# Designing a minibinder for phosphoribosylglycinamide formyltransferase

The target is phosphoribosylglycinamide formyltransferase from Bacteroidota.

Target sequence: MDFHQKIAVFASGAGSNAQKIIEFFSGSQVSVALVVCNKPNAGVLEIAKKHHIATLLIEKEQFFKGNAYVDELKEAGVNFIVLAGFLWKIPSALIRAFPHGLINIHPALLPKYGGKGMYGHHVHESVIHNKEKESGITIHYVDELYDHGKIIFQATCPVLADDDATSLANRIHKLEHEYYPQVIKELLHNSK

Starting binder: MKKPQSVSVSKEGDNYIITIKEQDDDIVVTLRWIIPAKDLTPEQIKLLEEGKKNPSFLEALRNL

Predicted structure:
């Protein structure tokens, strides 16, 4: 058996989830073949360089109005796409090219705190402002038929009385780092 | 540090829901795996249905 599953990780920022994913799959039959980024100075690009992982810096026109880099992804052998702090909306061309092979992680308990502008620290600020008792992460497919796609996994944690947006963000990052690689592993194990 | 956990299985519509509660230091983290029945083999469904009756058996299913 010489088939090798290859992941592309899409990120826009510092890449802490990308780093955990890269480290988790190091030495396994699953590889992170490509880091795709839309920001030329993003920290995730340095993480990819450190780990000797190829990068693809994408531009808006080709992504939204062109082929969404589908040919480049296929040429790299990518068969599964993991969004990890990627801030652009995924165009239909990319979704259609990777049916059941495109997932996202969101730092809230969807359907709450989803939608435009709800990314990164803004989510946690809103959770704290609204005095929620719980928060968490949602991992879901990105699918043409649904705004958020089918939910695969959620992890719920409390919002503590003395939390601010920063302390909540740190708790949520721990959940992301712990569970996103495990969920990816389970999906890839079962997709054969 | 992870603490002893509980595992339960339910079915909601066409999905099996595996719920796991873990003690992480001073907080409880609740994990939910949402698995469409159509994505499971008959053998996997049988295991999940047995797990609804015997929660200790469910810990082996956590990695579905």
């Amino acid at each position: 058996m010489d088939f090798h599953q290859k992941i592309a990780v899409f990120a826009s920022g510092a890449g802490s989830n990308a780093q955990k994913i890269i480290e988790f799959f190091s030495g396994s039959q699953v590889s992170v073949a490509l880091v795709v980024c839309n920001k030329p100075n993003a920290g995730v690009l340095e993480i990819a360089k450190k780990h000797h992982i190829a990068t693809l810096l994408i531009e808006k026109e080709q992504f939204f109005k062109g082929n969404a880099y589908v040919d480049e992804l296929k040429e790299a052998g990518v068969n599964f796409i993991v969004l990890a702090g990627f801030l652009w909306k995924i165009p239909s061309a990319l979704i259609r090219a990777f049916p059941h092979g495109l997932i996202n992680i969101h730092p809230a308990l969807l359907p709450k705190y989803g939608g435009k502008g709800m990314y990164g620290h803004h989510v946690h600020e809103s959770v704290i402002h609204n005095k929620e008792k719980e928060s968490g992460i949602t991992i879901h497919y990105v699918d043409e038929l649904y705004d958020h796609g089918k939910i695969i996994f959620q992890a719920t944690c409390p919002v503590l009385a003395d939390d601010d947006a920063t302390s909540l963000a740190n708790r949520i990052h721990k959940l992301e780092h712990e569970y996103y690689p495990q969920v990816i592993k389970e999906l890839l194990h079962n997709s054969k | 540090m992870k603490k002893p956990q509980s595992v339960s299985v339910s079915k909601e519509g066409d999905n099996y829901i595996i719920t796991i509660k873990e003690q992480d230091d001073d907080i409880v983290v609740t994990l939910r795996w949402i698995i469409p029945a159509k994505d499971l083999t008959p053998e996997q469904i049988k295991l999940l249905e047995e797990g609804k009756k015997n929660p200790s058996f469910l810990e082996a299913l956590r990695n579905l």

Every structure and binding outcome here is a prediction from a modeled interface, not a measurement.

## The edge near K150

If the binder takes N15→D, K21→P and L47→H, it is predicted to outperform the starting design. N15 has no lasting contact, whereas D15 forms a salt bridge with the target's K150. Positions 21 and 47 stay off the interface. Elsewhere, binder P36 settles against K150, K38 no longer crowds it with a like charge, and D24 pairs with target K174, though E22 loses its hydrogen bond to target Y179. Better charge matching plausibly helps, but no change is tested alone. All three carry forward into the incumbent, the best design so far.

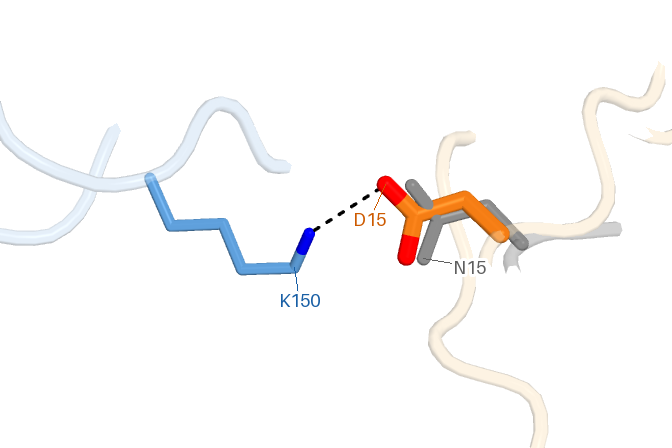
N15→D beside target K150, with the old side chain gray, the new one orange and target residues blue. Throughout, dashed lines are the polar contacts of just the one model drawn; the text follows the consensus of the predictions, so the two can differ.

## The strand along I152 to P158

For I27→L, L31→E and R62→V, the model expects binding to fall sharply. Binder L31 lies in the strand that pairs with the target, against F153, A155 and Y179. Glutamate gains a hydrogen bond to Y179 but leaves A155 and brings charge into a greasy patch, probably a poor trade. In the binder's second helix, V62 gives up arginine's salt bridge to target E186. L27 keeps isoleucine's contacts with target P158 and R171.

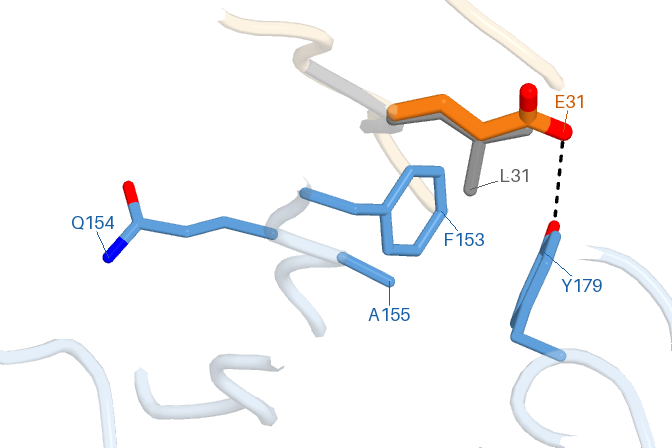
L31→E with target F153, Q154, A155 and Y179.

The I27→L, P36→V, R62→L mutant should, by prediction, bind far less avidly than the incumbent. L27 additionally reaches target L160 and V36 still meets K150, but L62 drops the E186 contact. That loss, shared with the previous mutant, is a reasonable suspect, though both also carry L27.

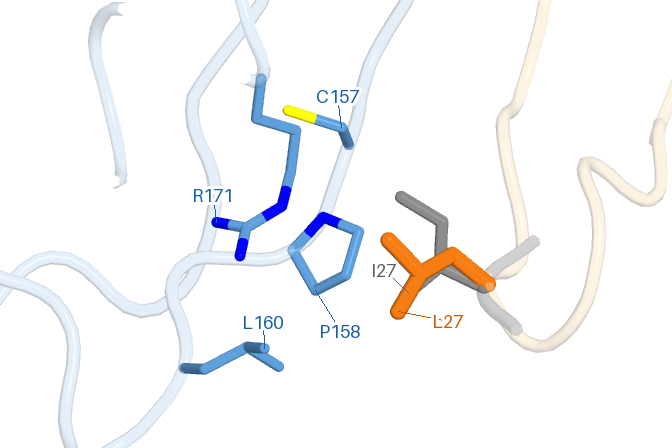
I27→L with target C157, P158, L160 and R171.

With I27→M, L31→F and R62→Q, the incumbent is predicted to remain much the better binder. The model cannot place this mutant reliably, so there are no new contacts to read. Phenylalanine may be too bulky between target F153 and Y179, and glutamine cannot form a salt bridge, but both explanations are conjecture.

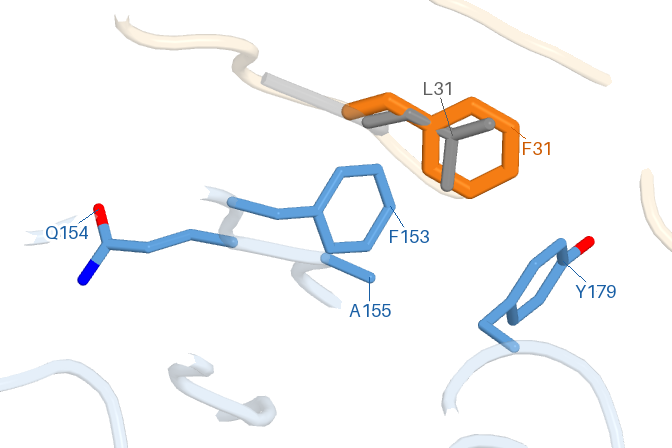
L31→F with target F153, Q154, A155 and Y179.

For V29→L, L31→M and I34→V, computed binding drops steeply. All three sit in the pairing strand. L29 keeps target L175 and adds C157, but M31 loses A155, and the shorter V34 loses its side-chain contact with I152 while keeping the backbone bond. Staying hydrophobic is apparently not enough; shape seems to matter too.

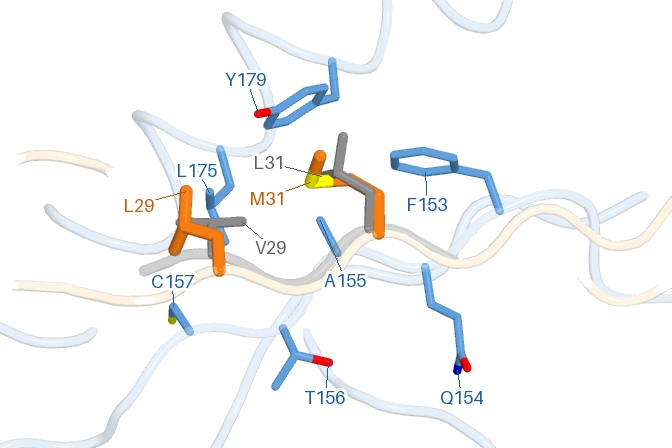
L31→M and V29→L with target F153, A155, C157, L175 and Y179.

The I27→K, L31→I, R32→K mutant is expected to bind much less tightly than the incumbent. I31 retains leucine's partners, and K32 keeps the backbone bond to target Q154. K27 holds P158 but loses R171, perhaps through charge repulsion, and binder D24 parts from K174. These modest shifts do not fully explain so large a fall.

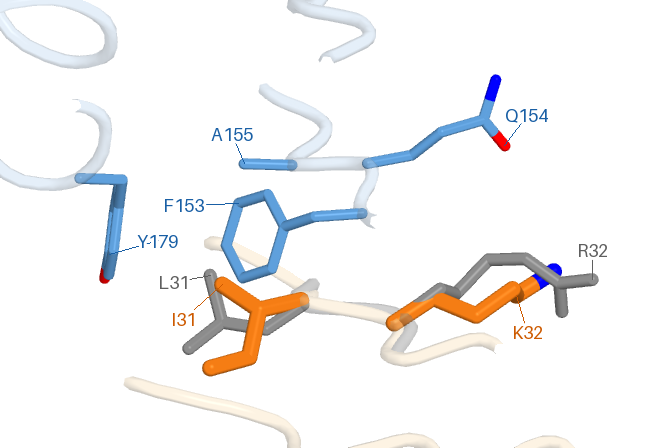
L31→I and R32→K with target F153, Q154, A155 and Y179.

If D25→P, R32→G and P36→V go ahead, the model puts the incumbent far ahead, and finds no dependable arrangement for the mutant. In the incumbent, loop residue D25 pairs with target K174, R32 bonds to the Q154 backbone, and P36 rests on K150. Proline removes D25's charge, and flexible glycine could loosen the strand.

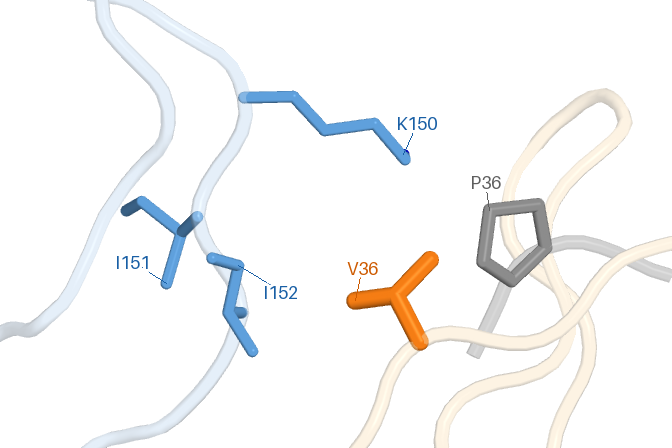
P36→V, laid onto the incumbent's pose, with target K150, I151 and I152.

## The helix bearing E186 and N190

For P4→V, Q5→L and R62→W, the model expects binding to rise. Positions 4 and 5 make no lasting target contact before or after. Tryptophan gives up arginine's salt bridge and instead lies against both E186 and N190 on the target's helix. So position 62 need not be charged, and broad coverage of this surface may be what counts.

Binder K2 also meets target E178, and E22 regains its bond to Y179, while the D24 salt bridge goes. W62 is the likeliest contributor, though it is not isolated. This mutant becomes the incumbent, with all three changes kept.

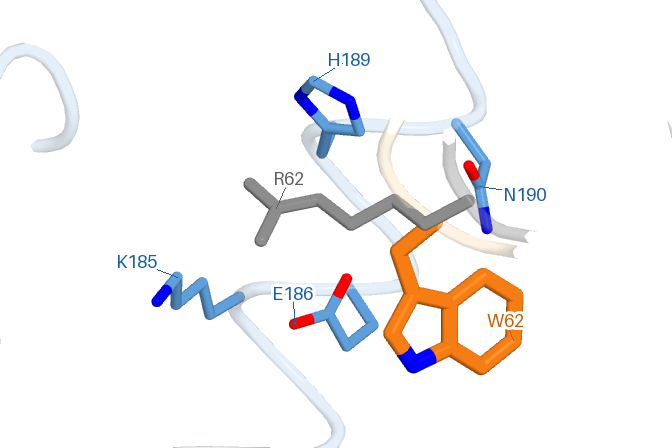
R62→W with target K185, E186, H189 and N190.

## The patch around P158, L175 and Y179

The I27→T, V29→I, L31→M mutant is predicted to bind far less avidly than the new incumbent. T27 still touches target P158, and I29 extends from L175 to C157 and Y179. But M31 again misses A155, and binder K2 and W62 lose E178 and N190 respectively. Extra bulk at 29 may shift how the whole binder sits.

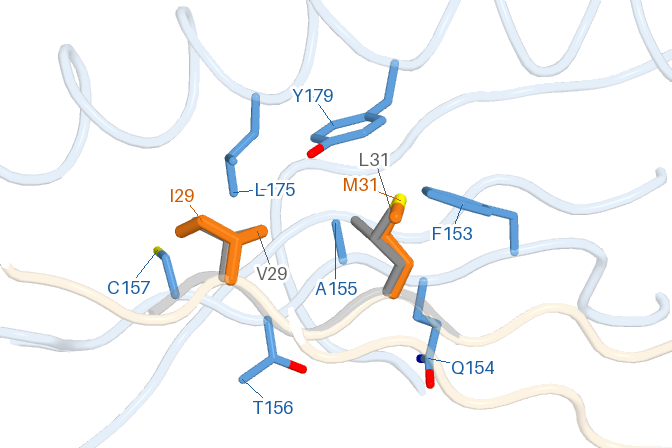
V29→I and L31→M with target F153, A155, C157, L175 and Y179.

Given V28→W, V29→A and L31→E, the incumbent stays the stronger predicted binder by a wide margin. V28 only skims the target, and tryptophan finds no stable contact there. A29 merely brushes target L175, while E31 again trades A155 for a bond to Y179. Binder I27 also leaves P158. The strand's hydrophobic grip seems to be coming undone.

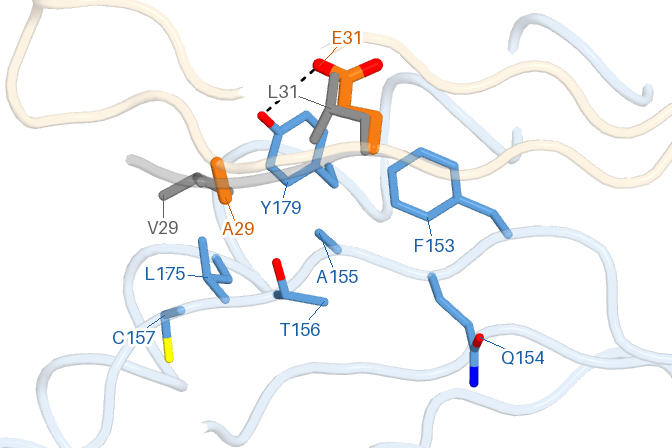
L31→E and V29→A with target F153, A155, L175 and Y179.

For E22→W, V29→N and W62→Y, modeled binding falls a long way. W22 preserves the hydrogen bond to target Y179, but polar N29 only grazes L175, which valine covered. Y62 contacts Y179 in place of E186 and N190, suggesting that another aromatic ring does not simply stand in for tryptophan.

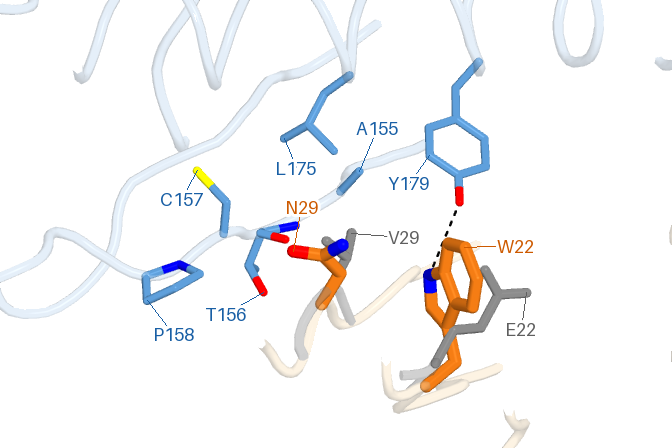
V29→N and E22→W with target A155, T156, C157, P158, L175 and Y179.

The I27→F, V28→H, I34→L mutant is expected to bind less avidly than the incumbent, a clear but not drastic decline. F27 spreads from target P158 onto C157, R171 and L175, and binder D26 gains a salt bridge to K174. H28 stays as peripheral as valine. L34 keeps its backbone bond but loses side-chain contact with target I152, a loss that may outweigh those additions.

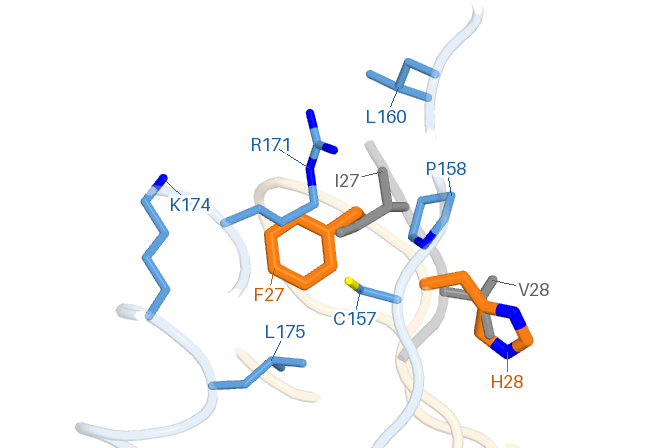
I27→F and V28→H with target C157, P158, L160, R171, K174 and L175.

## Across F153, Q154 and E186

If L31→P, W33→L and W62→K go ahead, the mutant is predicted to trail the incumbent badly. Proline loses target A155 and is poorly suited to a strand. Binder W33 spans target F153, V183 and E186, whereas leucine only glances off I152. K62 hardly reaches E186 despite its opposite charge. Removing both tryptophans probably leaves much of this surface uncovered.

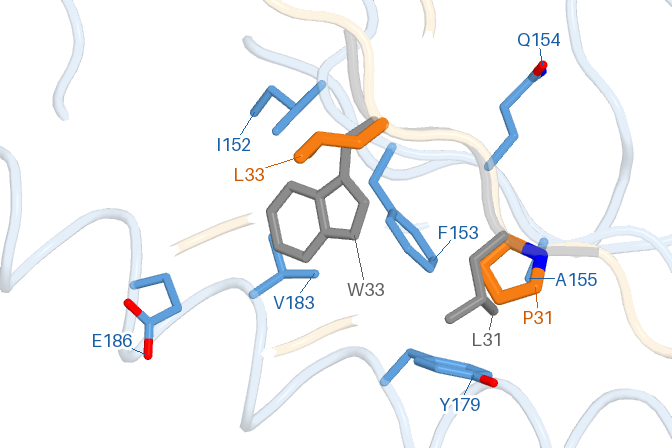
L31→P and W33→L with target I152, F153, A155, Y179, V183 and E186.

For E22→K, I27→T and Q44→W, the model expects a large drop in binding. K22 still bonds to target Y179, T27 still meets P158, and position 44, in the binder's first helix, stays marginal. The main losses are indirect: binder W62 leaves E186 and N190, and K2 leaves E178. The contacts do not reveal which change is responsible.

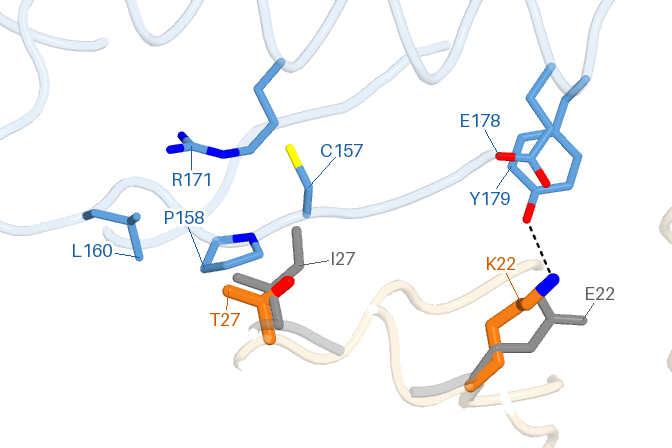
I27→T and E22→K with target C157, P158, L160, R171, E178 and Y179.

The L31→S, R32→Y, W62→N mutant should bind far more weakly than the incumbent, according to the model. Small, polar S31 loses target A155. Y32 keeps the backbone pairing and rests against Q154 and T156, but lacks arginine's additional hydrogen bond to Q154. N62 scarcely meets E186. Smaller side chains at 31 and 62 probably leave gaps.

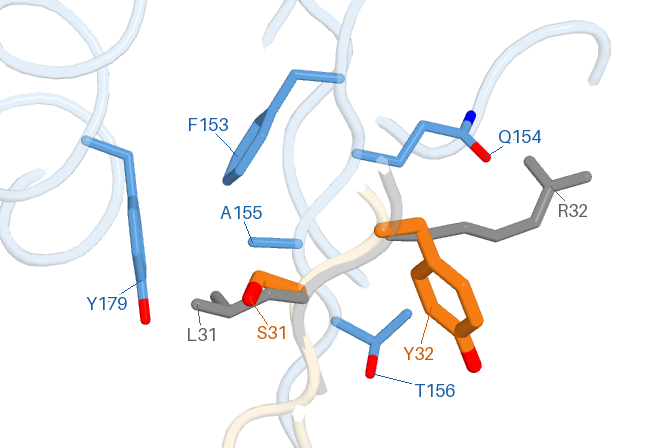
L31→S and R32→Y with target F153, Q154, A155, T156 and Y179.

With L31→M, R32→H and I34→V, the incumbent is predicted to bind much better than the mutant. M31 once more loses target A155, H32 replaces the additional Q154 hydrogen bond with simple contact, and binder W62 slips off E186. V34 keeps both I151 and I152 this time, so losing I152 cannot explain every decline involving position 34.

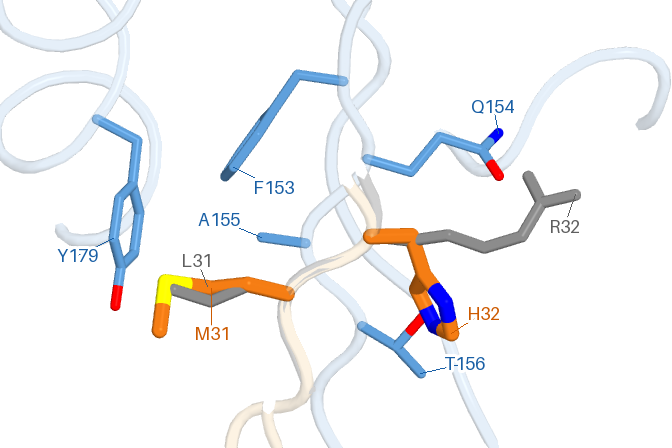
L31→M and R32→H with target F153, Q154, A155, T156 and Y179.

## What this target wants

The best design overall carries P4→V, Q5→L, N15→D, K21→P, L47→H and R62→W. It is predicted to bind far better than the start, with a confidently modeled interface.

Final binder: MKKVLSVSVSKEGDDYIITIPEQDDDIVVTLRWIIPAKDLTPEQIKHLEEGKKNPSFLEALWNL

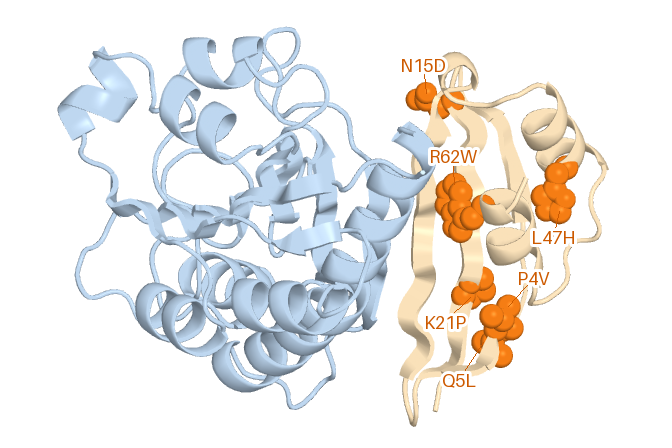
The final complex, with the target pale blue, the binder pale orange and side chains that differ from the start as orange spheres.

The predictions favor a binder strand whose T30, R32 and I34 pair backbone to backbone with target T156, Q154 and I152. Its side chains should be hydrophobic and closely fitted: isoleucine at 27 against P158, valine at 29 against L175, leucine at 31 among F153, A155 and Y179, tryptophan at 33 across F153, V183 and E186, and isoleucine at 34 over I151 and I152.

Around that strand, they favor tryptophan at 62 against target E186 and N190, an acid at 15 and proline at 36 beside K150, lysine at 2 for E178, and hydrogen bonds from binder E22 to Y179 and R32 to Q154.

They disfavor polar or charged residues at 29 and 31, strand-breaking proline or glycine at 31 and 32, and smaller side chains at 33 and 62. Even conservative swaps along the strand appear only in mutants with weaker predicted binding. Because changes always come in groups, these preferences are inferences, but the pattern supports preserving the strand and refining the contacts around it.